Side-chain replacements in a nanobody against NifZ

The target was the nitrogen fixation protein NifZ from Pseudomonadota.

Target sequence: MAPVEGPAYQWGQCVVALGDLVNDGSFPDVPDGAVLVDVGSEGEVVQVGVHEASQLPVYMVDFAGRVVGCAEGEIMLAMELHDLARQARPSLGAQP

Starting nanobody, numbered sequentially along the chain: QVQLVESGGGLVQPGGSLRLSCAASGFTSGILLTAWFRQAPGKEREGVSWLLGKGGTTTYVDSVKDRFTISRHNANNTVYLQMNMLKPEDTAIYYCAALTARRIGGEYILSFYWGQGTQVTVSS

A model of the two together, with the target as the first chain:
């Protein structure tokens, strides 16, 4: 069995939202269900915590001054995304 | 059905300008980024410029920085590439691409969708 992995992201890393992040009631001045962060927005991880019920990592991410809690699957490293955009050249048989 | 349609290519002299357009339609997943790629004769396809989300961060490769400008008009879901001070080495087929994220079973699957390309030729 592979070693147990810790959180995928750490404090200080730049990440990108993989989908719209919506208000679940955490922002009382914003309607519930309204989009807080658009897909593709960049942010910085400012805190790594644990969601008590699921025991999964929760990342507090600062998206241009708005700090939103993200599940691990809701974000990816900005560096990896930029690398995909710079060089989207998989094997020759995989090109569109 | 997902579709990206490029337009605006053509023949120009060195130092000239062209504006490429990429109209996107049929996307049901969020668009993570929209990018311009180019493929010159005998070379691998390479990224040129890209834009995150609905017009956030913009990025350019060094060879086009300060000459090309990427922008997005959200009302018509169209991304543009303004190309100024064109050089013969900019000659290529230019492709629009969109990277999407689709949620499947608690995971996001990333996919590129590609347009058919538009030819840009810079020749004296």
């Amino acid at each position: 069995m592979a070693p147990v992995e810790g959180p995928a992201y750490q404090w200080g890393q730049c990440v990108v939202a993989l989908g719209d992040l919506v208000n679940d009631g955490s922002f009382p001045d914003v309607p519930d269900g309204a989009v807080l962060v658009d897909v593709g927005s960049e942010g910085e991880v400012v805190q790594v915590g644990v969601h008590e019920a699921s025991q999964l990592p929760v990342y507090m991410v600062d998206f241009a001054g708005r700090v939103v809690g993200c599940a691990e699957g809701e974000i990816m490293l900005a560096m990896e995304l930029h690398d995909l955009a710079r060089q989207a050249r998989p094997s020759l048989g995989a090109q569109p | 059905q997902v579709q990206l349609v490029e337009s605006g290519g053509g023949l120009v002299q060195p130092g000239g300008s062209l504006r490429l357009s990429c109209a996107a339609s049929g996307f049901t997943s969020g668009i993570l980024l929209t990018a311009w790629f180019r493929q010159a004769p005998g070379k691998e396809r390479e990224g040129v410029s890209w834009l995150l989300g609905k017009g956030g961060t913009t990025t350019y490769v060094d060879s086009v920085k300060d000459r090309f400008t990427i922008s997005r008009h959200n009302a018509n879901n169209t991304v543009y590439l303004q190309m100024n001070m064109l050089k013969p080495e900019d000659t290529a087929i230019y492709y629009c691409a969109a990277l999407t994220a689709r949620r499947i079973g608690g995971e996001y699957i990333l996919s590129f969708y590609w347009g058919q390309g538009t030819q840009v030729t810079v020749s004296s």

All structures and binding effects described here were computed rather than measured, and would need confirming by experiment.

The first variant carried T57I in CDR2, where the threonine hydrogen-bonded to target E42 and rested against it. The binder bearing T57I was predicted to hold the target less well than the incumbent, the best design so far and here the starting nanobody. Isoleucine still touched E42, but probably suffered from offering the carboxylate no hydrogen bond.

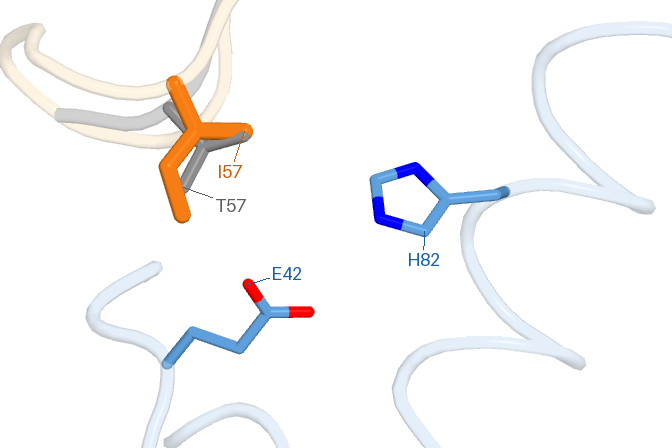
T57I beside target E42 and H82, with the old side chain gray, the new one orange and target residues blue. Dashes in these pictures mark polar contacts in a single prediction; the text counts only contacts that most of the models share.

L110F replaced a CDR3 leucine that lay against target M76. The computed verdict was an impaired binder. Phenylalanine kept M76 and reached target L84, while binder Y108 gained a hydrogen bond to the backbone of target G73. These added contacts did not explain the decline.

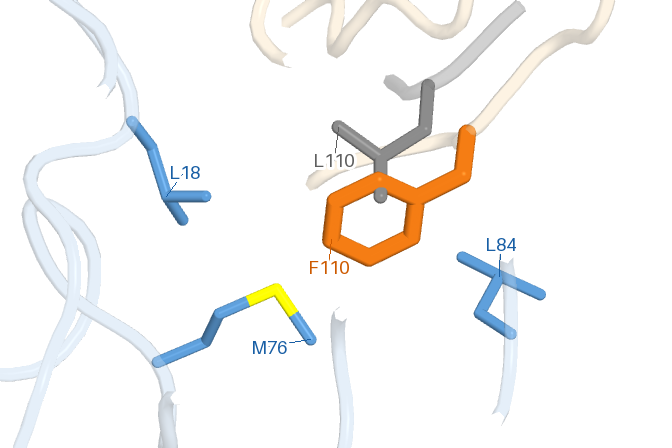
L110F with target L18, M76 and L84.

G53D put a carboxylate in CDR2, where the glycine only grazed target V39 and G40. This variant was expected to bind less tightly than the incumbent. Aspartate found no lasting partner, although gains elsewhere included a salt bridge from binder K54 to target D38. The loop may have needed glycine's small size or backbone freedom.

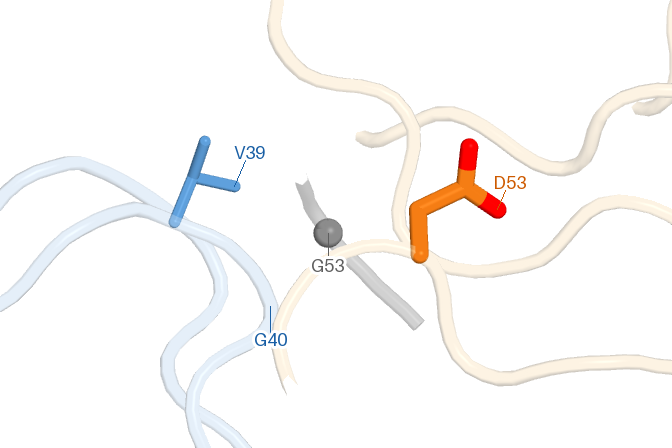
G53D with target V39 and G40.

R103L exchanged a CDR3 arginine that had no stable contact with the target. The prediction classed it as affinity-neutral. Leucine made no stable contact either, which probably explained why removing the charge mattered little.

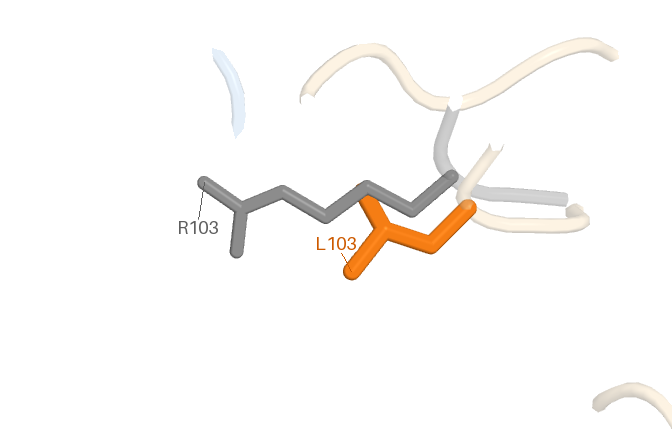
R103L, with no target residue close enough to be drawn.

W50L replaced a CDR2 tryptophan that hydrogen-bonded to target H82 and covered target A85 and R86. With W50L in place, the modelled binder underperformed the incumbent. Leucine merely brushed A85, and binder L52 lost its contact with H82. Despite new contacts elsewhere, the target helix seemed to need the broad indole ring.

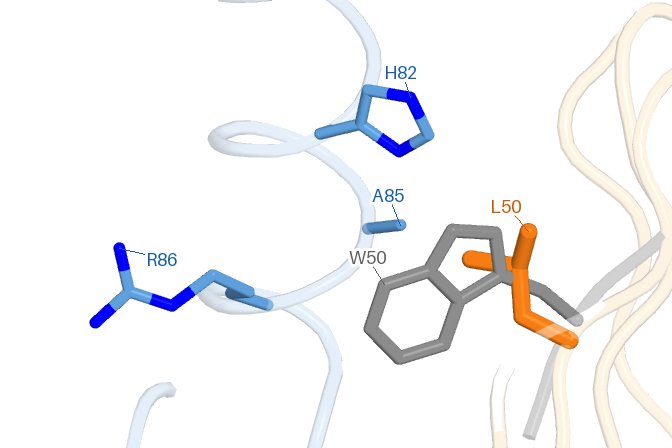
W50L with target H82, A85 and R86.

T57R returned to the threonine that hydrogen-bonded to target E42. Against the incumbent, it was predicted to leave binding about unchanged, and it was not retained. Arginine formed a salt bridge with E42, but neighbouring contacts shifted, with binder W50 losing its bond to target H82 and binder L52 trading target L81 and H82 for V16. Gains and losses may have cancelled.

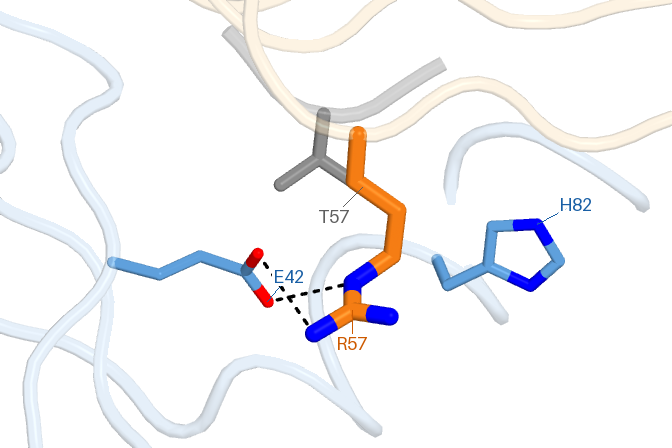
T57R with target E42 and H82.

Y108T removed a CDR3 ring that leaned on the target loop residues L18 and G19. The binder bearing it was predicted to hold the target about as well as the incumbent. Threonine gave up that packing and hydrogen-bonded to the backbone of target G73, perhaps an even exchange.

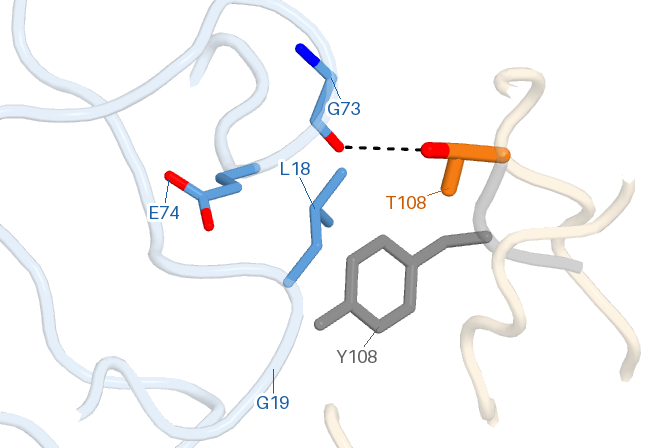
Y108T with target L18, G19, G73 and E74.

L99F enlarged a CDR3 leucine that lightly touched target L81 and L84. The modelled verdict was impaired binding. Phenylalanine settled against L84, and binder L52 reached target V16 but lost L81 and H82. The bond from binder W50 to target H82 also disappeared, suggesting that the ring fitted at the expense of other contacts along the helix.

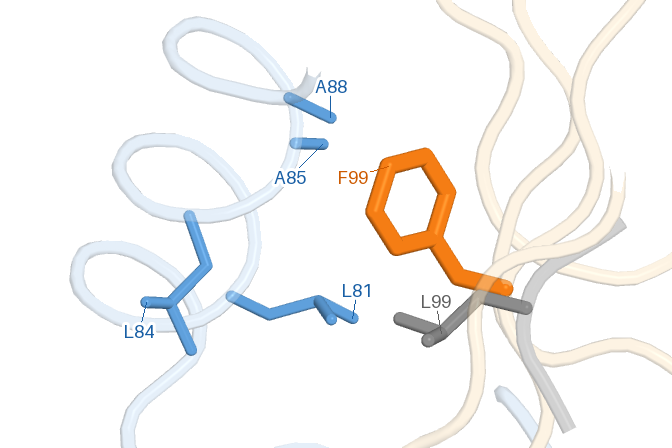
L99F with target L81, L84, A85 and A88.

G53K placed a lysine at the CDR2 glycine that skimmed target V39 and G40. The variant was expected to bind more weakly than the incumbent. Lysine made no persistent contact, binder K54 again paired with target D38, and binder L52 lost target H82. Since both charges fared worse, the loss of glycine itself was the likelier cause.

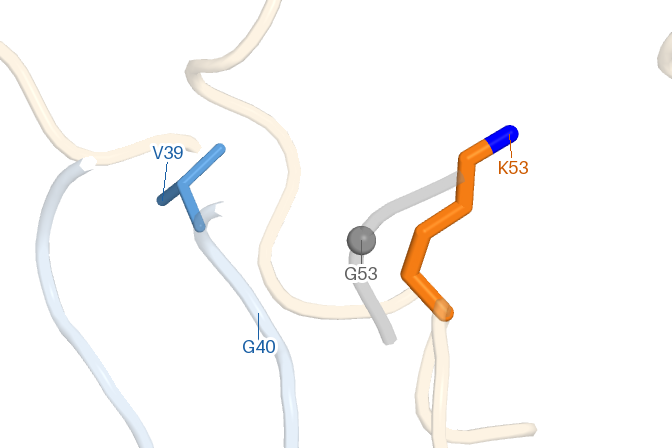
G53K with target V39 and G40.

Y108K replaced the CDR3 tyrosine lying against target L18 and G19. Its computed effect was roughly affinity-neutral, so the starting design remained the incumbent. Lysine kept L18 and hydrogen-bonded to target Y9 and the backbone of target I75, while binder R103 reached target G73. This position apparently had several comparable ways to meet the target.

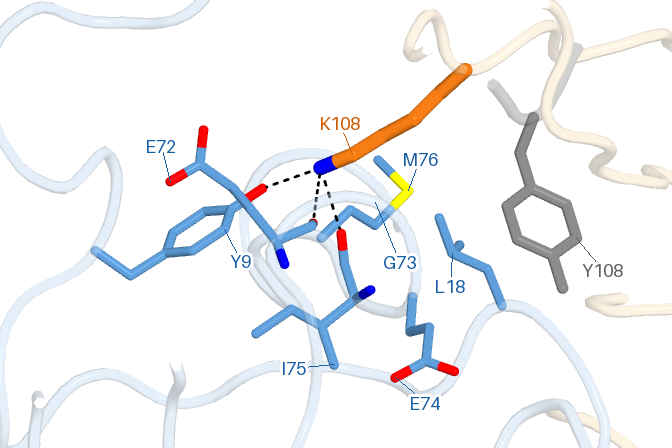
Y108K with nearby target residues, including Y9, L18, G73 and I75.

L33F altered a CDR1 leucine seated on L81 and A85 of the target helix. With L33F in place, the binder outperformed the incumbent in the predictions and became the new incumbent. Phenylalanine kept both contacts and added target L84. These three residues shared one helical face, and the larger ring probably covered that nonpolar patch more fully.

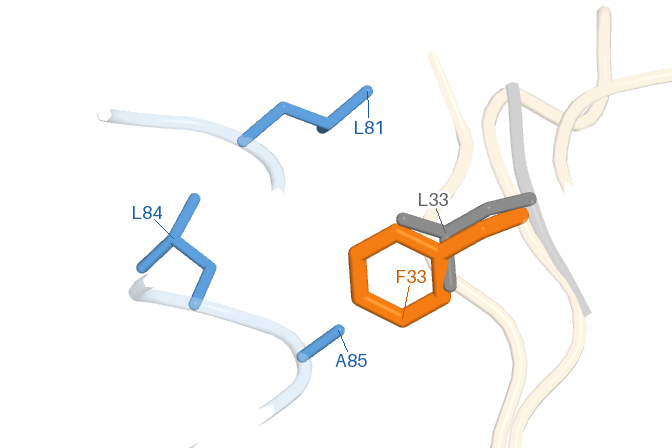
L33F with target L81, L84 and A85.

T57H, made on the L33F design, replaced the CDR2 threonine that touched and hydrogen-bonded to target E42. It was predicted to leave the nanobody a far poorer binder than the incumbent. Histidine preserved both interactions, so the contacts did not account for the drop. A hydrogen bond to E42 was evidently not enough.

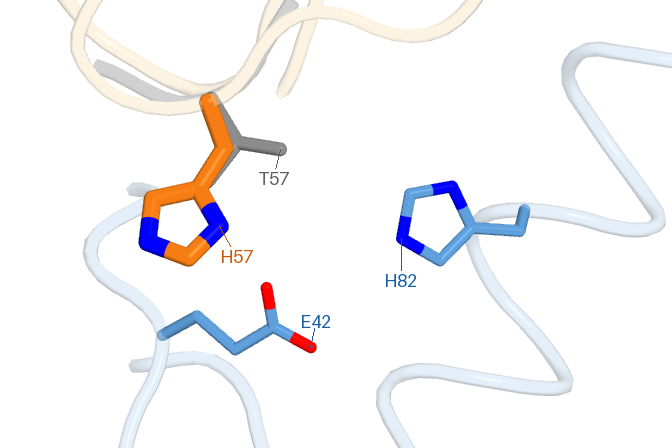
T57H with target E42 and H82.

T57S trimmed a methyl group from the same threonine beside target E42. The binder bearing T57S was predicted to hold on about as well as the incumbent, which stayed in place. Serine kept the hydrogen bond without the packing, suggesting that the small hydroxyl mattered more than the methyl.

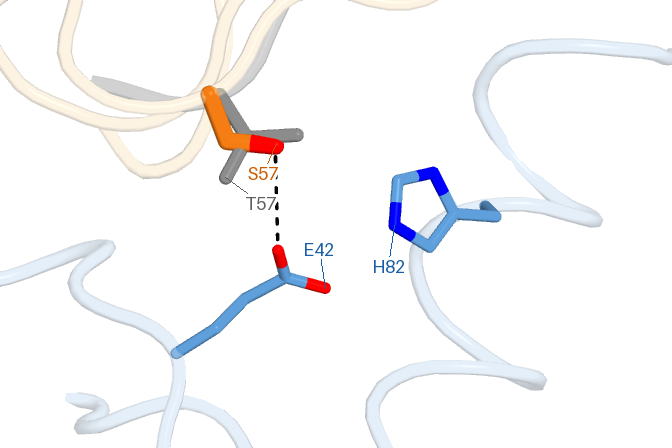
T57S with target E42 and H82.

F112Y added a hydroxyl to a CDR3 ring that, in the incumbent, rested on target L84. The computed verdict was an improved binder, and the design carrying L33F and F112Y became the incumbent. Tyrosine hydrogen-bonded to the backbone of target L84 and R89 and lay against L84, A88, R89 and L92. Binder F37 also reached target Q87, and binder L99 met L84. The hydroxyl probably anchored the ring where the helix gave way to a loop and left backbone groups available.

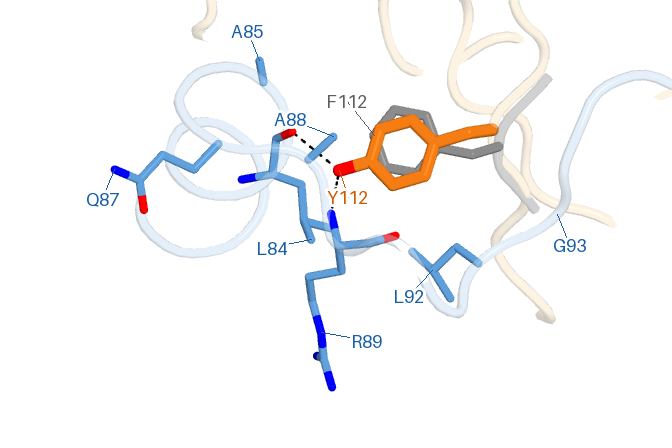
F112Y with nearby target residues, including L84, A88, R89 and L92.

F33K put a lysine in place of the CDR1 ring covering target L81, L84 and A85. The prediction classed it as strongly affinity-reducing. No reliable bound arrangement emerged, so new contacts could not be assigned. Losing the ring and bringing a charge onto a nonpolar patch were plausible causes.

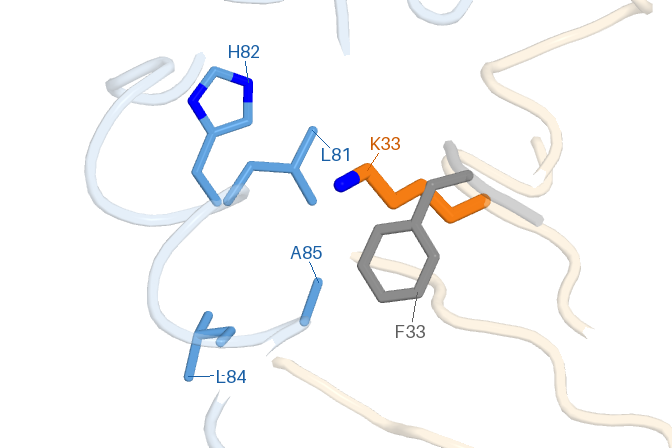
F33K with target L81, H82, L84 and A85.

L32D changed the adjacent CDR1 leucine, which nestled against target L18 and L81. With L32D in place, the modelled binder fell far short of the incumbent. Its placement on the target was also uncertain. A carboxylate between two leucines would probably have shed water without gaining a polar partner.

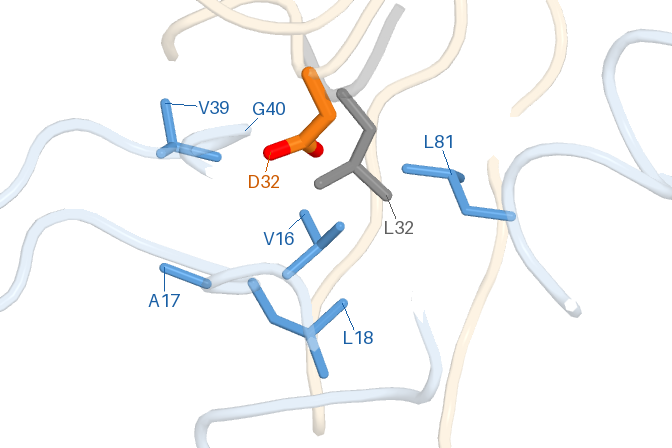
L32D laid onto the earlier design's pose, with target residues including L18, V39 and L81.

L110F was tried again, now alongside F33 and Y112, at the CDR3 leucine touching target M76. Against the incumbent, it was predicted to leave a much poorer binder. The ring contacted target L18, M76 and L84, but binder Y112 lost its bond to the L84 backbone, and binder F37 lost target A85 and Q87. Phenylalanine may have been too bulky in both backgrounds, here also disturbing the tyrosine's anchorage.

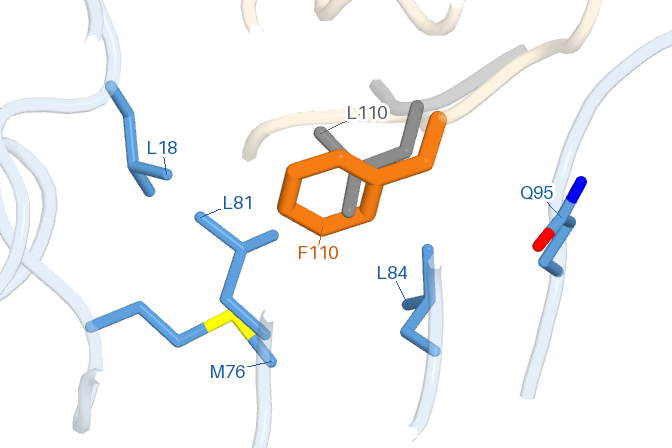
L110F with nearby target residues, including L18, M76 and L84.

The best design overall carried L33F and F112Y. It was predicted to bind better than the starting nanobody, with a confidently modelled interface.

Final sequence: QVQLVESGGGLVQPGGSLRLSCAASGFTSGILFTAWFRQAPGKEREGVSWLLGKGGTTTYVDSVKDRFTISRHNANNTVYLQMNMLKPEDTAIYYCAALTARRIGGEYILSYYWGQGTQVTVSS

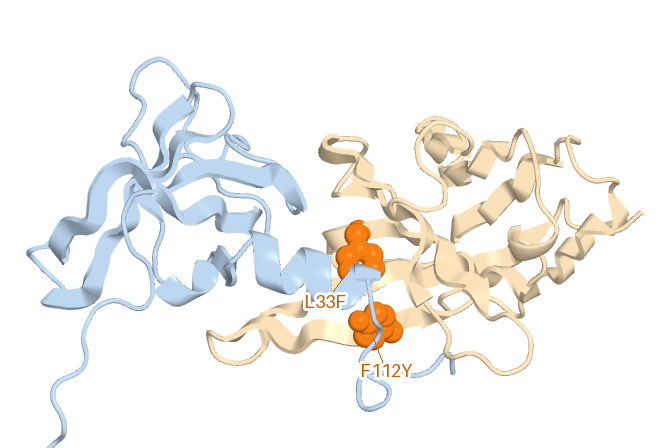
The final complex, with the target pale blue, the binder pale orange and the side chains from L33F and F112Y as orange spheres.

The predictions favored a binder that covered the target's helix and following loop, from L81 to L92, with nonpolar side chains and well-placed hydrogen bonds. On the binder, that meant leucine at 32, phenylalanine at 33, tryptophan at 50 and a tyrosine at 112 able to reach the target backbone. Binder F37, G47, L52 and W114 also contributed contacts but were never varied. Opposite target E42, binder position 57 accepted threonine, serine or arginine, while positions 103 and 108 tolerated the replacements tried.

The predictions disfavored charge at binder positions 32 and 33, shrinking W50, charged side chains in place of G53, isoleucine or histidine at 57, and phenylalanine at 99 or 110, even where the larger ring touched more of the target.